Engineer: An arginine sits on a strand beside a hydrophobic patch, ringed by loops. That is our site on a bacterial peptidyl-prolyl cis-trans isomerase, and the binder is a nanobody, numbered sequentially along its chain.

The target is: MKILYRHLAPLFFASFSLAAQAEGGSTQTKVKLTTNHGDIVIALNADKAPETVKNFIQYVESGFYDGTIFHRVIENFMIQGGGFDESFKQKKTEAPIQNEADNGLSNKKGTVAMARTGDPHSATAQFFINTKDNDFLNYRGKTMQDWGYAVFGEVIEGMDVVDAIRKVKTTMRGGHQDVPADAVVIEKAIVFE

The starting design is: QWQLVESGGGLVQAGGSLRLSCTASGRDISLYVMGWYRQTAGNEREWVAYINHKGRANYADSVKGRFTISRDNAKNTVYLQMNSLKPEDTAVYYCAASLDSYYFKNDPKGIISWGQGTPVTVSS

Predicted structure:
Amino acid sequence: MKILYRHLAPLFFASFSLAAQAEGGSTQTKVKLTTNHGDIVIALNADKAPETVKNFIQYVESGFYDGTIFHRVIENFMIQGGGFDESFKQKKTEAPIQNEADNGLSNKKGTVAMARTGDPHSATAQFFINTKDNDFLNYRGKTMQDWGYAVFGEVIEGMDVVDAIRKVKTTMRGGHQDVPADAVVIEKAIVFE
Amino acid sequence: QWQLVESGGGLVQAGGSLRLSCTASGRDISLYVMGWYRQTAGNEREWVAYINHKGRANYADSVKGRFTISRDNAKNTVYLQMNSLKPEDTAVYYCAASLDSYYFKNDPKGIISWGQGTPVTVSS
């Protein structure tokens, strides 16, 4: 009986921790991509893209991205990777996720978004880093043409590495265009705080 | 919001030529892969050609050497020059847009915008 009244006060005391949680949510979880061109650090936005971030972290933690390449590089558009190994074999993925592009985040330079097929809800593992403001990729409505591409993070370190990658020489390989002539390899991906 | 509008179709005798145009409105095509499909009655659409953002073209074997795709980004327009036409080229020709050339060869479900189509008839 005496203990119950004393423990109700800690709930109000924990209000400062809720404010700290809200402020720290998007900046607490990061992914480092160690590439053969240098490191790229991505801050994830779990508040705006919770299922996309959960999906991305699961691929990172399982080691799925280790040894994958940026297989599609377009200098004034984006760099795309995370689906093919160095032998240009497409890796088997888990089930696709719901498209979260309606989250209010824009495809600005340095943001990270999910690649997909023409089906809006077909994203699995592949992602891209915007090398330009790509407003035409933004959510405009729930149609095949207008769903857009779900931003779930942004580069906070290594934009100079992204800038080096976007300028590499490209060629055709395996029916794909814009493939780096010398492989750009994600050697290791890790989640950290 | 995309509108792709084809023109230049019609009736031509075998051995003749046609030039198809596709003009886009609502979006700038400069970063898109643009291309053409065609469809005969009772069949699925088949890929004909595509041209990427840098102007690199690829063609289906059945049209290679006879058809030429080009783009004019300033006019927001893509063209298909069709020479040495055969009765087998008779189809409705569709302009198409994608962000990835893979879809023009392998998976039309990945095309994000289609034109309404322009009919081409090649008489023997």
């Amino acid at each position: 009986m005496k203990i119950l009244y004393r423990h109700l006060a800690p709930l109000f005391f924990a209000s400062f921790s809720l404010a700290a949680q809200a402020e720290g949510g998007s900046t607490q979880t990061k992914v480092k991509l160690t590439t053969n061109h240098g490191d790229i650090v991505i801050a994830l936005n779990a508040d705006k893209a919770p299922e996309t971030v959960k999906n991305f972290i699961q691929y990172v933690e399982s080691g799925f991205y280790d040894g994958t390449i940026f297989h599609r590089v377009i200098e004034n558009f984006m760099i795309q990777g995370g689906g093919f190994d160095e032998s240009f074999k497409q890796k088997k993925t888990e089930a696709p996720i719901q498209n979260e592009a309606d989250n209010g985040l824009s495809n600005k330079k340095g943001t990270v978004a999910m690649a997909r097929t023409g089906d809006p809800h077909s994203a699995t593992a592949q992602f891209f880093i915007n090398t330009k403001d790509n407003d035409f990729l933004n959510y405009r409505g729930k149609t095949m043409q207008d769903w857009g591409y779900a931003v779930f993070g942004e580069v906070i370190e290594g934009m100079d590495v992204v800038d080096a990658i976007r300028k590499v020489k490209t060629t055709m390989r395996g029916g794909h265009q814009d493939v780096p002539a010398d492989a750009v390899v994600i050697e290791k991906a890790i989640v950290f705080e | 919001q995309w509108q792709l509008v084809e023109s230049g179709g019609g009736l031509v005798q075998a051995g003749g030529s046609l030039r198809l145009s596709c003009t886009a409105s609502g979006r700038d095509i400069s970063l898109y892969v643009m291309g053409w499909y065609r469809q005969t009655a009772g069949n699925e659409r088949e890929w004909v050609a595509y041209i990427n953002h840098k102007g690199r073209a690829n063609y289906a074997d059945s049209v290679k050497g006879r058809f030429t795709i080009s783009r004019d980004n300033a006019k927001n327009t893509v063209y298909l020059q069709m020479n040495s036409l055969k009765p087998e080229d008779t189809a409705v020709y569709y302009c198409a847009a994608s962000l990835d050339s893979y879809y023009f060869k392998n998976d039309p479900k990945g095309i994000i915008s289609w034109g309404q189509g322009t009919p081409v008839t090649v008489s023997s």

Analyst: Every structure, and every verdict on whether an edit helps binding, is computed rather than measured. Each candidate is made from and compared with the baseline, the best design so far.

Engineer: What does N52→S in CDR2 do?

Analyst: The modelled interface holds level, so the baseline stays. Serine keeps the hydrogen bond to target Q177 but loses asparagine's packing there, while binder H53 gains a hydrogen bond to target D178.

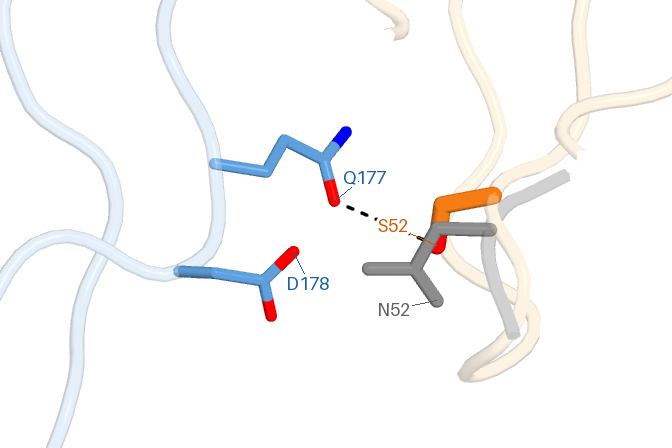
N52→S near target Q177 and D178, with the old side chain gray, the new one orange and target residues blue. Throughout, dashed lines are the polar contacts of just the one model drawn; the text goes by what most predictions agree on, which may be fewer bonds.

Engineer: And G110→A with I112→N, in CDR3?

Analyst: The pair is computed to be favorable and becomes the baseline. Both old residues only graze the target. Now A110 forms a backbone-to-backbone hydrogen bond with target G118, and N112 bonds to the backbones of target G118 and M144. An amide plausibly suits exposed loop backbone better than a hydrocarbon, though neither edit is isolated.

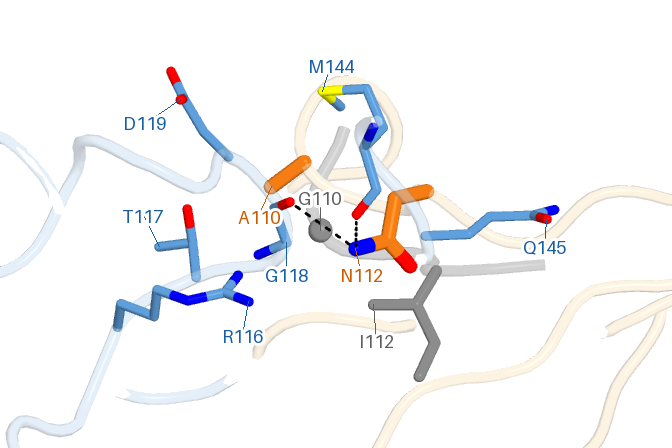
G110→A and I112→N among target T117, G118, M144 and Q145.

Engineer: What about R56→N in CDR2?

Analyst: It is computed to be neutral, and R56 stays. Arginine lies against target M172, whereas asparagine makes no lasting contact, so that packing seems dispensable.

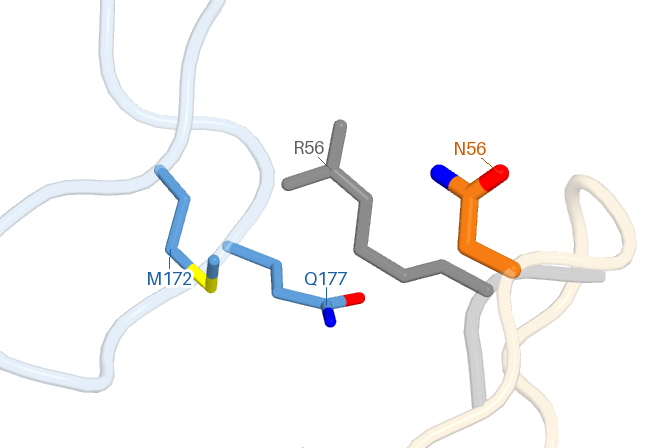
R56→N with target M172 and Q177.

Engineer: How do L99→F and S101→N fare in CDR3?

Analyst: The modelled interface deteriorates sharply, and both are dropped. Phenylalanine keeps leucine's contacts with target R72, F77, F136 and Y149 and adds L137. N101 bonds to the backbones of target G175 and Q177, where serine only brushes Q177. These added contacts don't explain the loss.

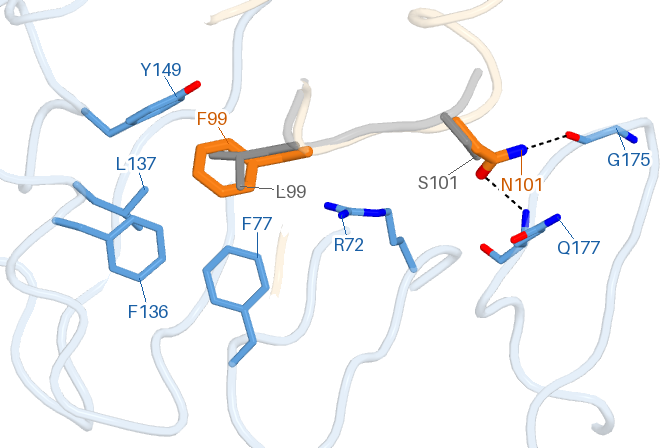
L99→F and S101→N with target R72, F77, F136, Y149 and Q177.

Engineer: Take V33→T in CDR1 with H53→Y in CDR2.

Analyst: The modelled interface improves, and both carry forward. Position 33 has no stable target contact either way. Tyrosine, like histidine, rests against target I74 and D178 and hydrogen-bonds to D178. Its larger ring may cover that surface better, but the contacts don't tell us which edit helps.

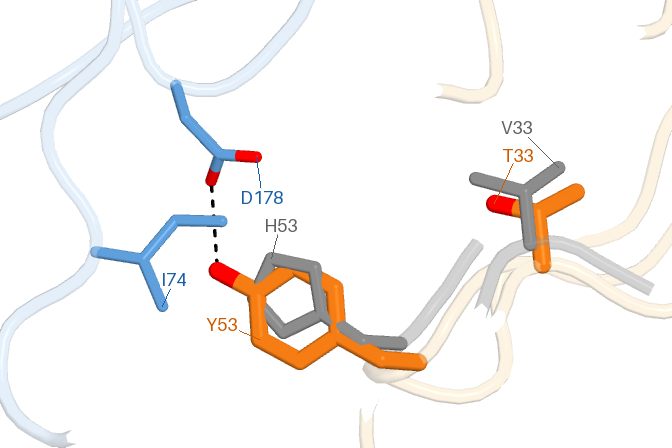
V33→T and H53→Y, shown with target I74 and D178.

Engineer: What happens with Y53→S and A110→G?

Analyst: Together they are computed to be strongly unfavorable, so the baseline stands. Serine loses target I74 and D178. Glycine keeps the backbone bond to target G118 but gives up packing against T117, and binder Y102 loses target G175. The smaller residues probably leave too much surface uncovered.

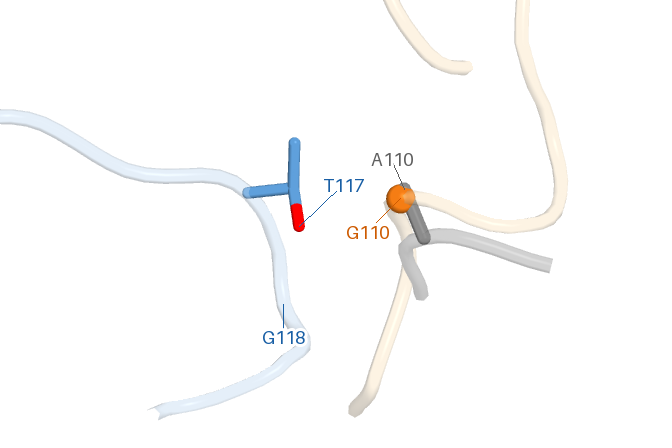
A110→G beside target T117 and G118.

Engineer: And Y50→H with Y53→H, both in CDR2?

Analyst: The modelled interface deteriorates, and both tyrosines stay. Position 50 loses a glancing contact with target Q177. H53 keeps target I74 and the bond to D178, but no longer packs against D178. Hydrogen bonds also shift in CDR3, where N112 loses its bond to target M144, so the cause is hard to place.

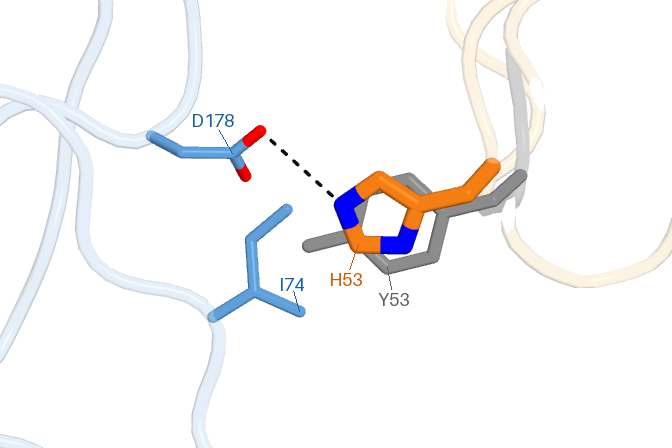
Y53→H next to target I74 and D178.

Engineer: What does Y102→E do in CDR3?

Analyst: It is computed to be highly unfavorable and is left out. Tyrosine lies against target G175 and H176. Glutamate retains H176 and adds a hydrogen bond to it, but loses G175. This loop seems to prefer a broad ring to a carboxylate, which is costly to strip of water.

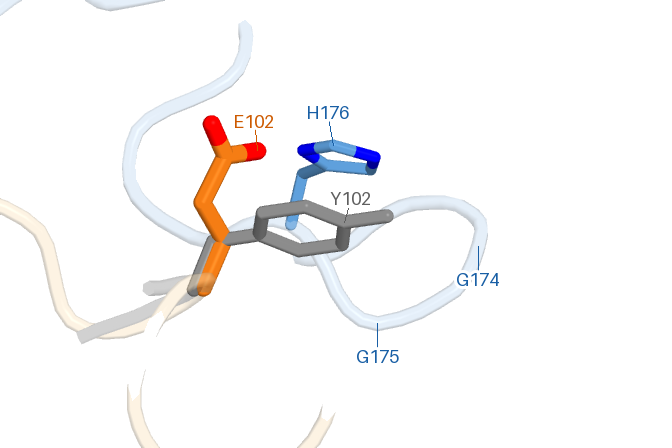
Y102→E by target G174, G175 and H176.

Engineer: How about R27→Y in CDR1?

Analyst: The modelled interface is essentially unchanged, so R27 remains. Arginine forms a salt bridge with target D146 and bonds to the backbone of Q145, but sits near the target's positive R140. Tyrosine hydrogen-bonds to D146 and packs against target F136 and R140. Less repulsion may offset the lost salt bridge.

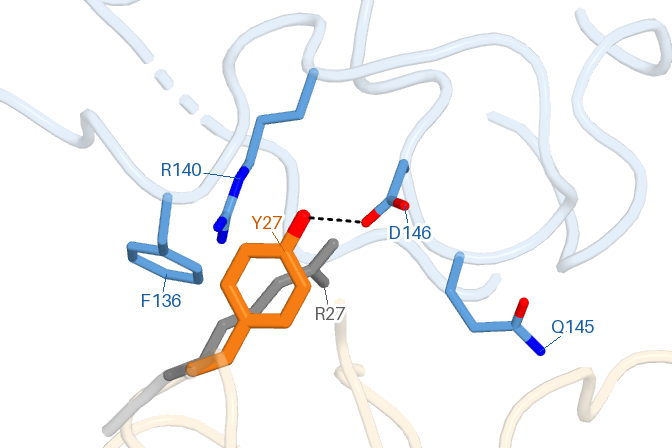
R27→Y among target F136, R140, Q145 and D146.

Engineer: And S101→T in CDR3?

Analyst: That is computed to make little difference, and serine stays. A hydrogen bond to target Q177 gives way to packing against the same residue, apparently an even trade.

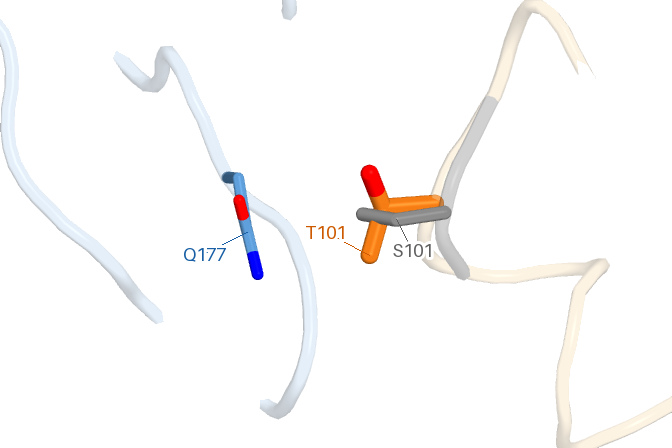
S101→T beside target Q177.

Engineer: What follows from N112→H?

Analyst: The modelled interface deteriorates, so asparagine is kept. Histidine touches target G118, D119 and M144 and bonds to the backbone of D119, but loses the bonds to G118 and M144. Bridging those two loops may be what counts.

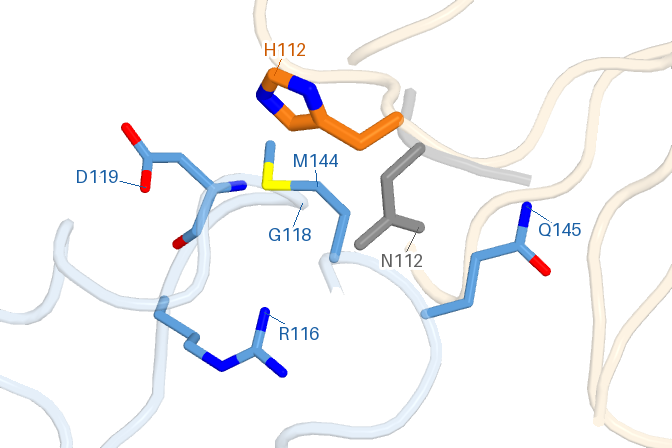
N112→H with target G118, D119, M144 and Q145.

Engineer: Suppose G26→E in CDR1 comes with N112→W.

Analyst: The combination is computed to be unfavorable and is set aside. Position 26 hardly reaches target R140 either way. Tryptophan lies against target G118, D119 and M144 without asparagine's hydrogen bonds, a likely cost, although the glutamate may contribute.

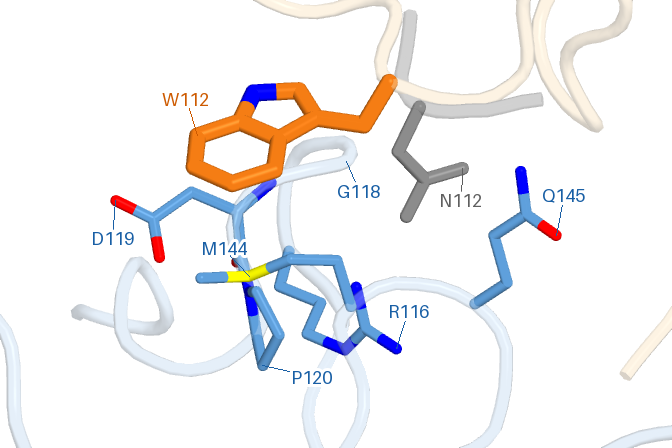
N112→W with target G118, D119, P120 and M144.

Engineer: And R27→H with N112→F?

Analyst: Here the modelled interface deteriorates severely, and neither is kept. Histidine bonds to target R140 but loses Q145 and D146. Phenylalanine replaces asparagine's hydrogen bonds with packing against target Q145. Binder L99 also loses target F77 and F136, suggesting that the pair disturbs the seating of CDR3.

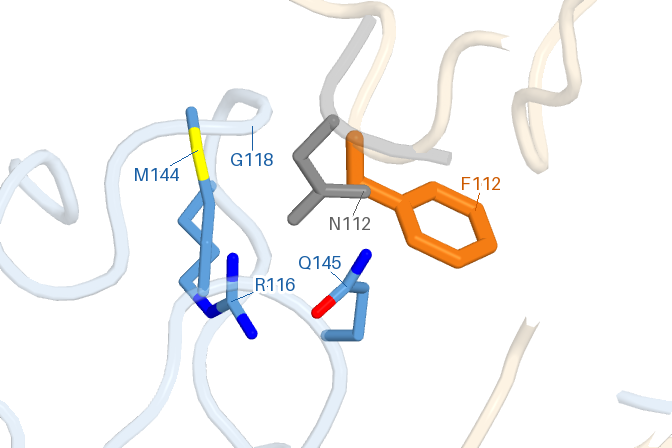
N112→F near target G118, M144 and Q145.

Engineer: What about N52→D in CDR2?

Analyst: The modelled interface improves, making this the baseline. Aspartate gives up asparagine's hydrogen bond and only skims target Q177. However, binder R56 now bonds to and packs against Q177, and forms a salt bridge with target D178. The gain looks indirect: the negative charge, which serine lacks, may position that arginine.

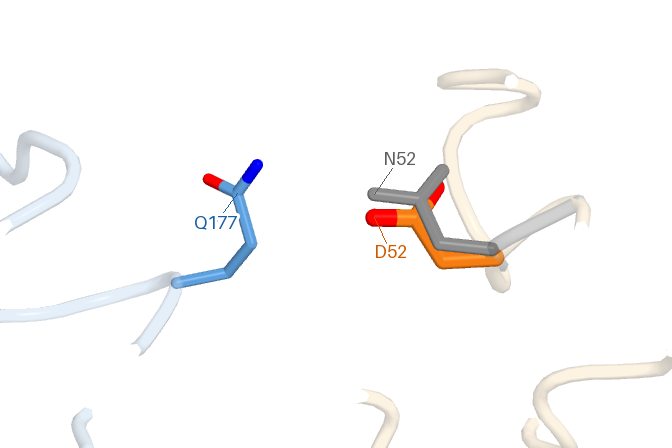
N52→D beside target Q177.

Engineer: And G26→R with R27→Y in CDR1?

Analyst: They are computed to be about neutral, leaving the baseline as it is. R26 brings a positive charge near target R140, which glycine scarcely meets. Y27 trades the salt bridge and backbone bond for hydrogen bonds to target R140 and D146. The gains and costs may cancel.

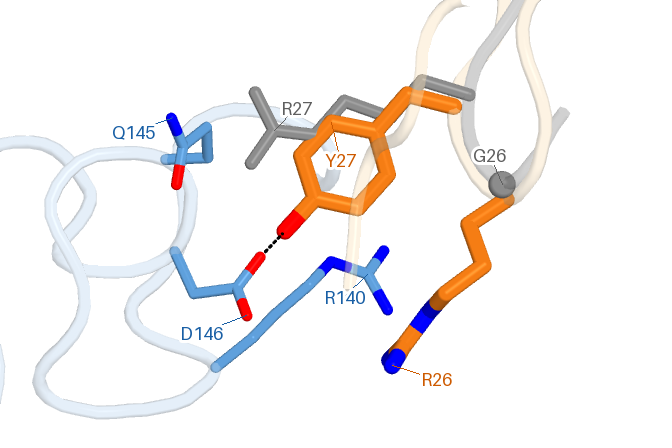
G26→R and R27→Y with target R140, Q145 and D146.

Engineer: Which design ranks highest overall?

Analyst: The one carrying V33→T, N52→D, H53→Y, G110→A and I112→N. Its modelled interface improves greatly on the start and is predicted with confidence.

Its sequence is: QWQLVESGGGLVQAGGSLRLSCTASGRDISLYTMGWYRQTAGNEREWVAYIDYKGRANYADSVKGRFTISRDNAKNTVYLQMNSLKPEDTAVYYCAASLDSYYFKNDPKAINSWGQGTPVTVSS

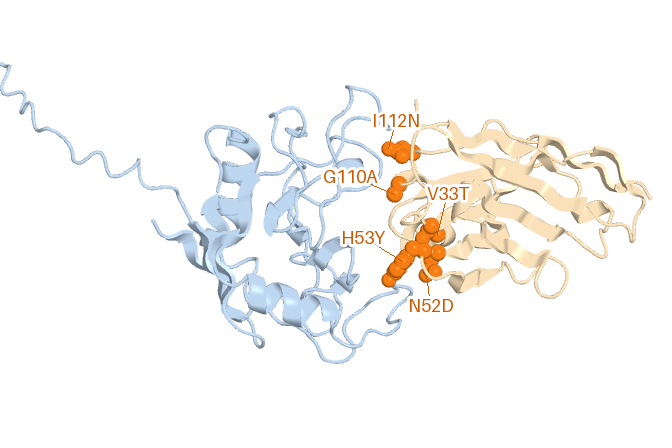
The final complex, with the target pale blue, the binder pale orange and side chains that differ from the start as orange spheres.

Engineer: So what does this target want from a binder?

Analyst: The predictions favor a binder whose L31, Y32 and L99 cover the target's aromatic patch of F77, F136 and Y149, with the backbone of L99 bonded to target R72. Around that, they favor tyrosine at 53 against target I74 and D178, tyrosine at 102 against target G175 and H176, alanine at 110 against target T117, and asparagine at 112 linking two target loops. Aspartate at 52 goes with R56 engaging target Q177 and D178. Binder position 27 accepts arginine or tyrosine, both reaching target D146.

The predictions disfavor glutamate at 102, rings at 112, shrinking 53 and 110 together, and pairing F99 with N101, though evidence from paired edits cannot single out either member. Extra contacts alone are no guarantee of stronger predicted binding.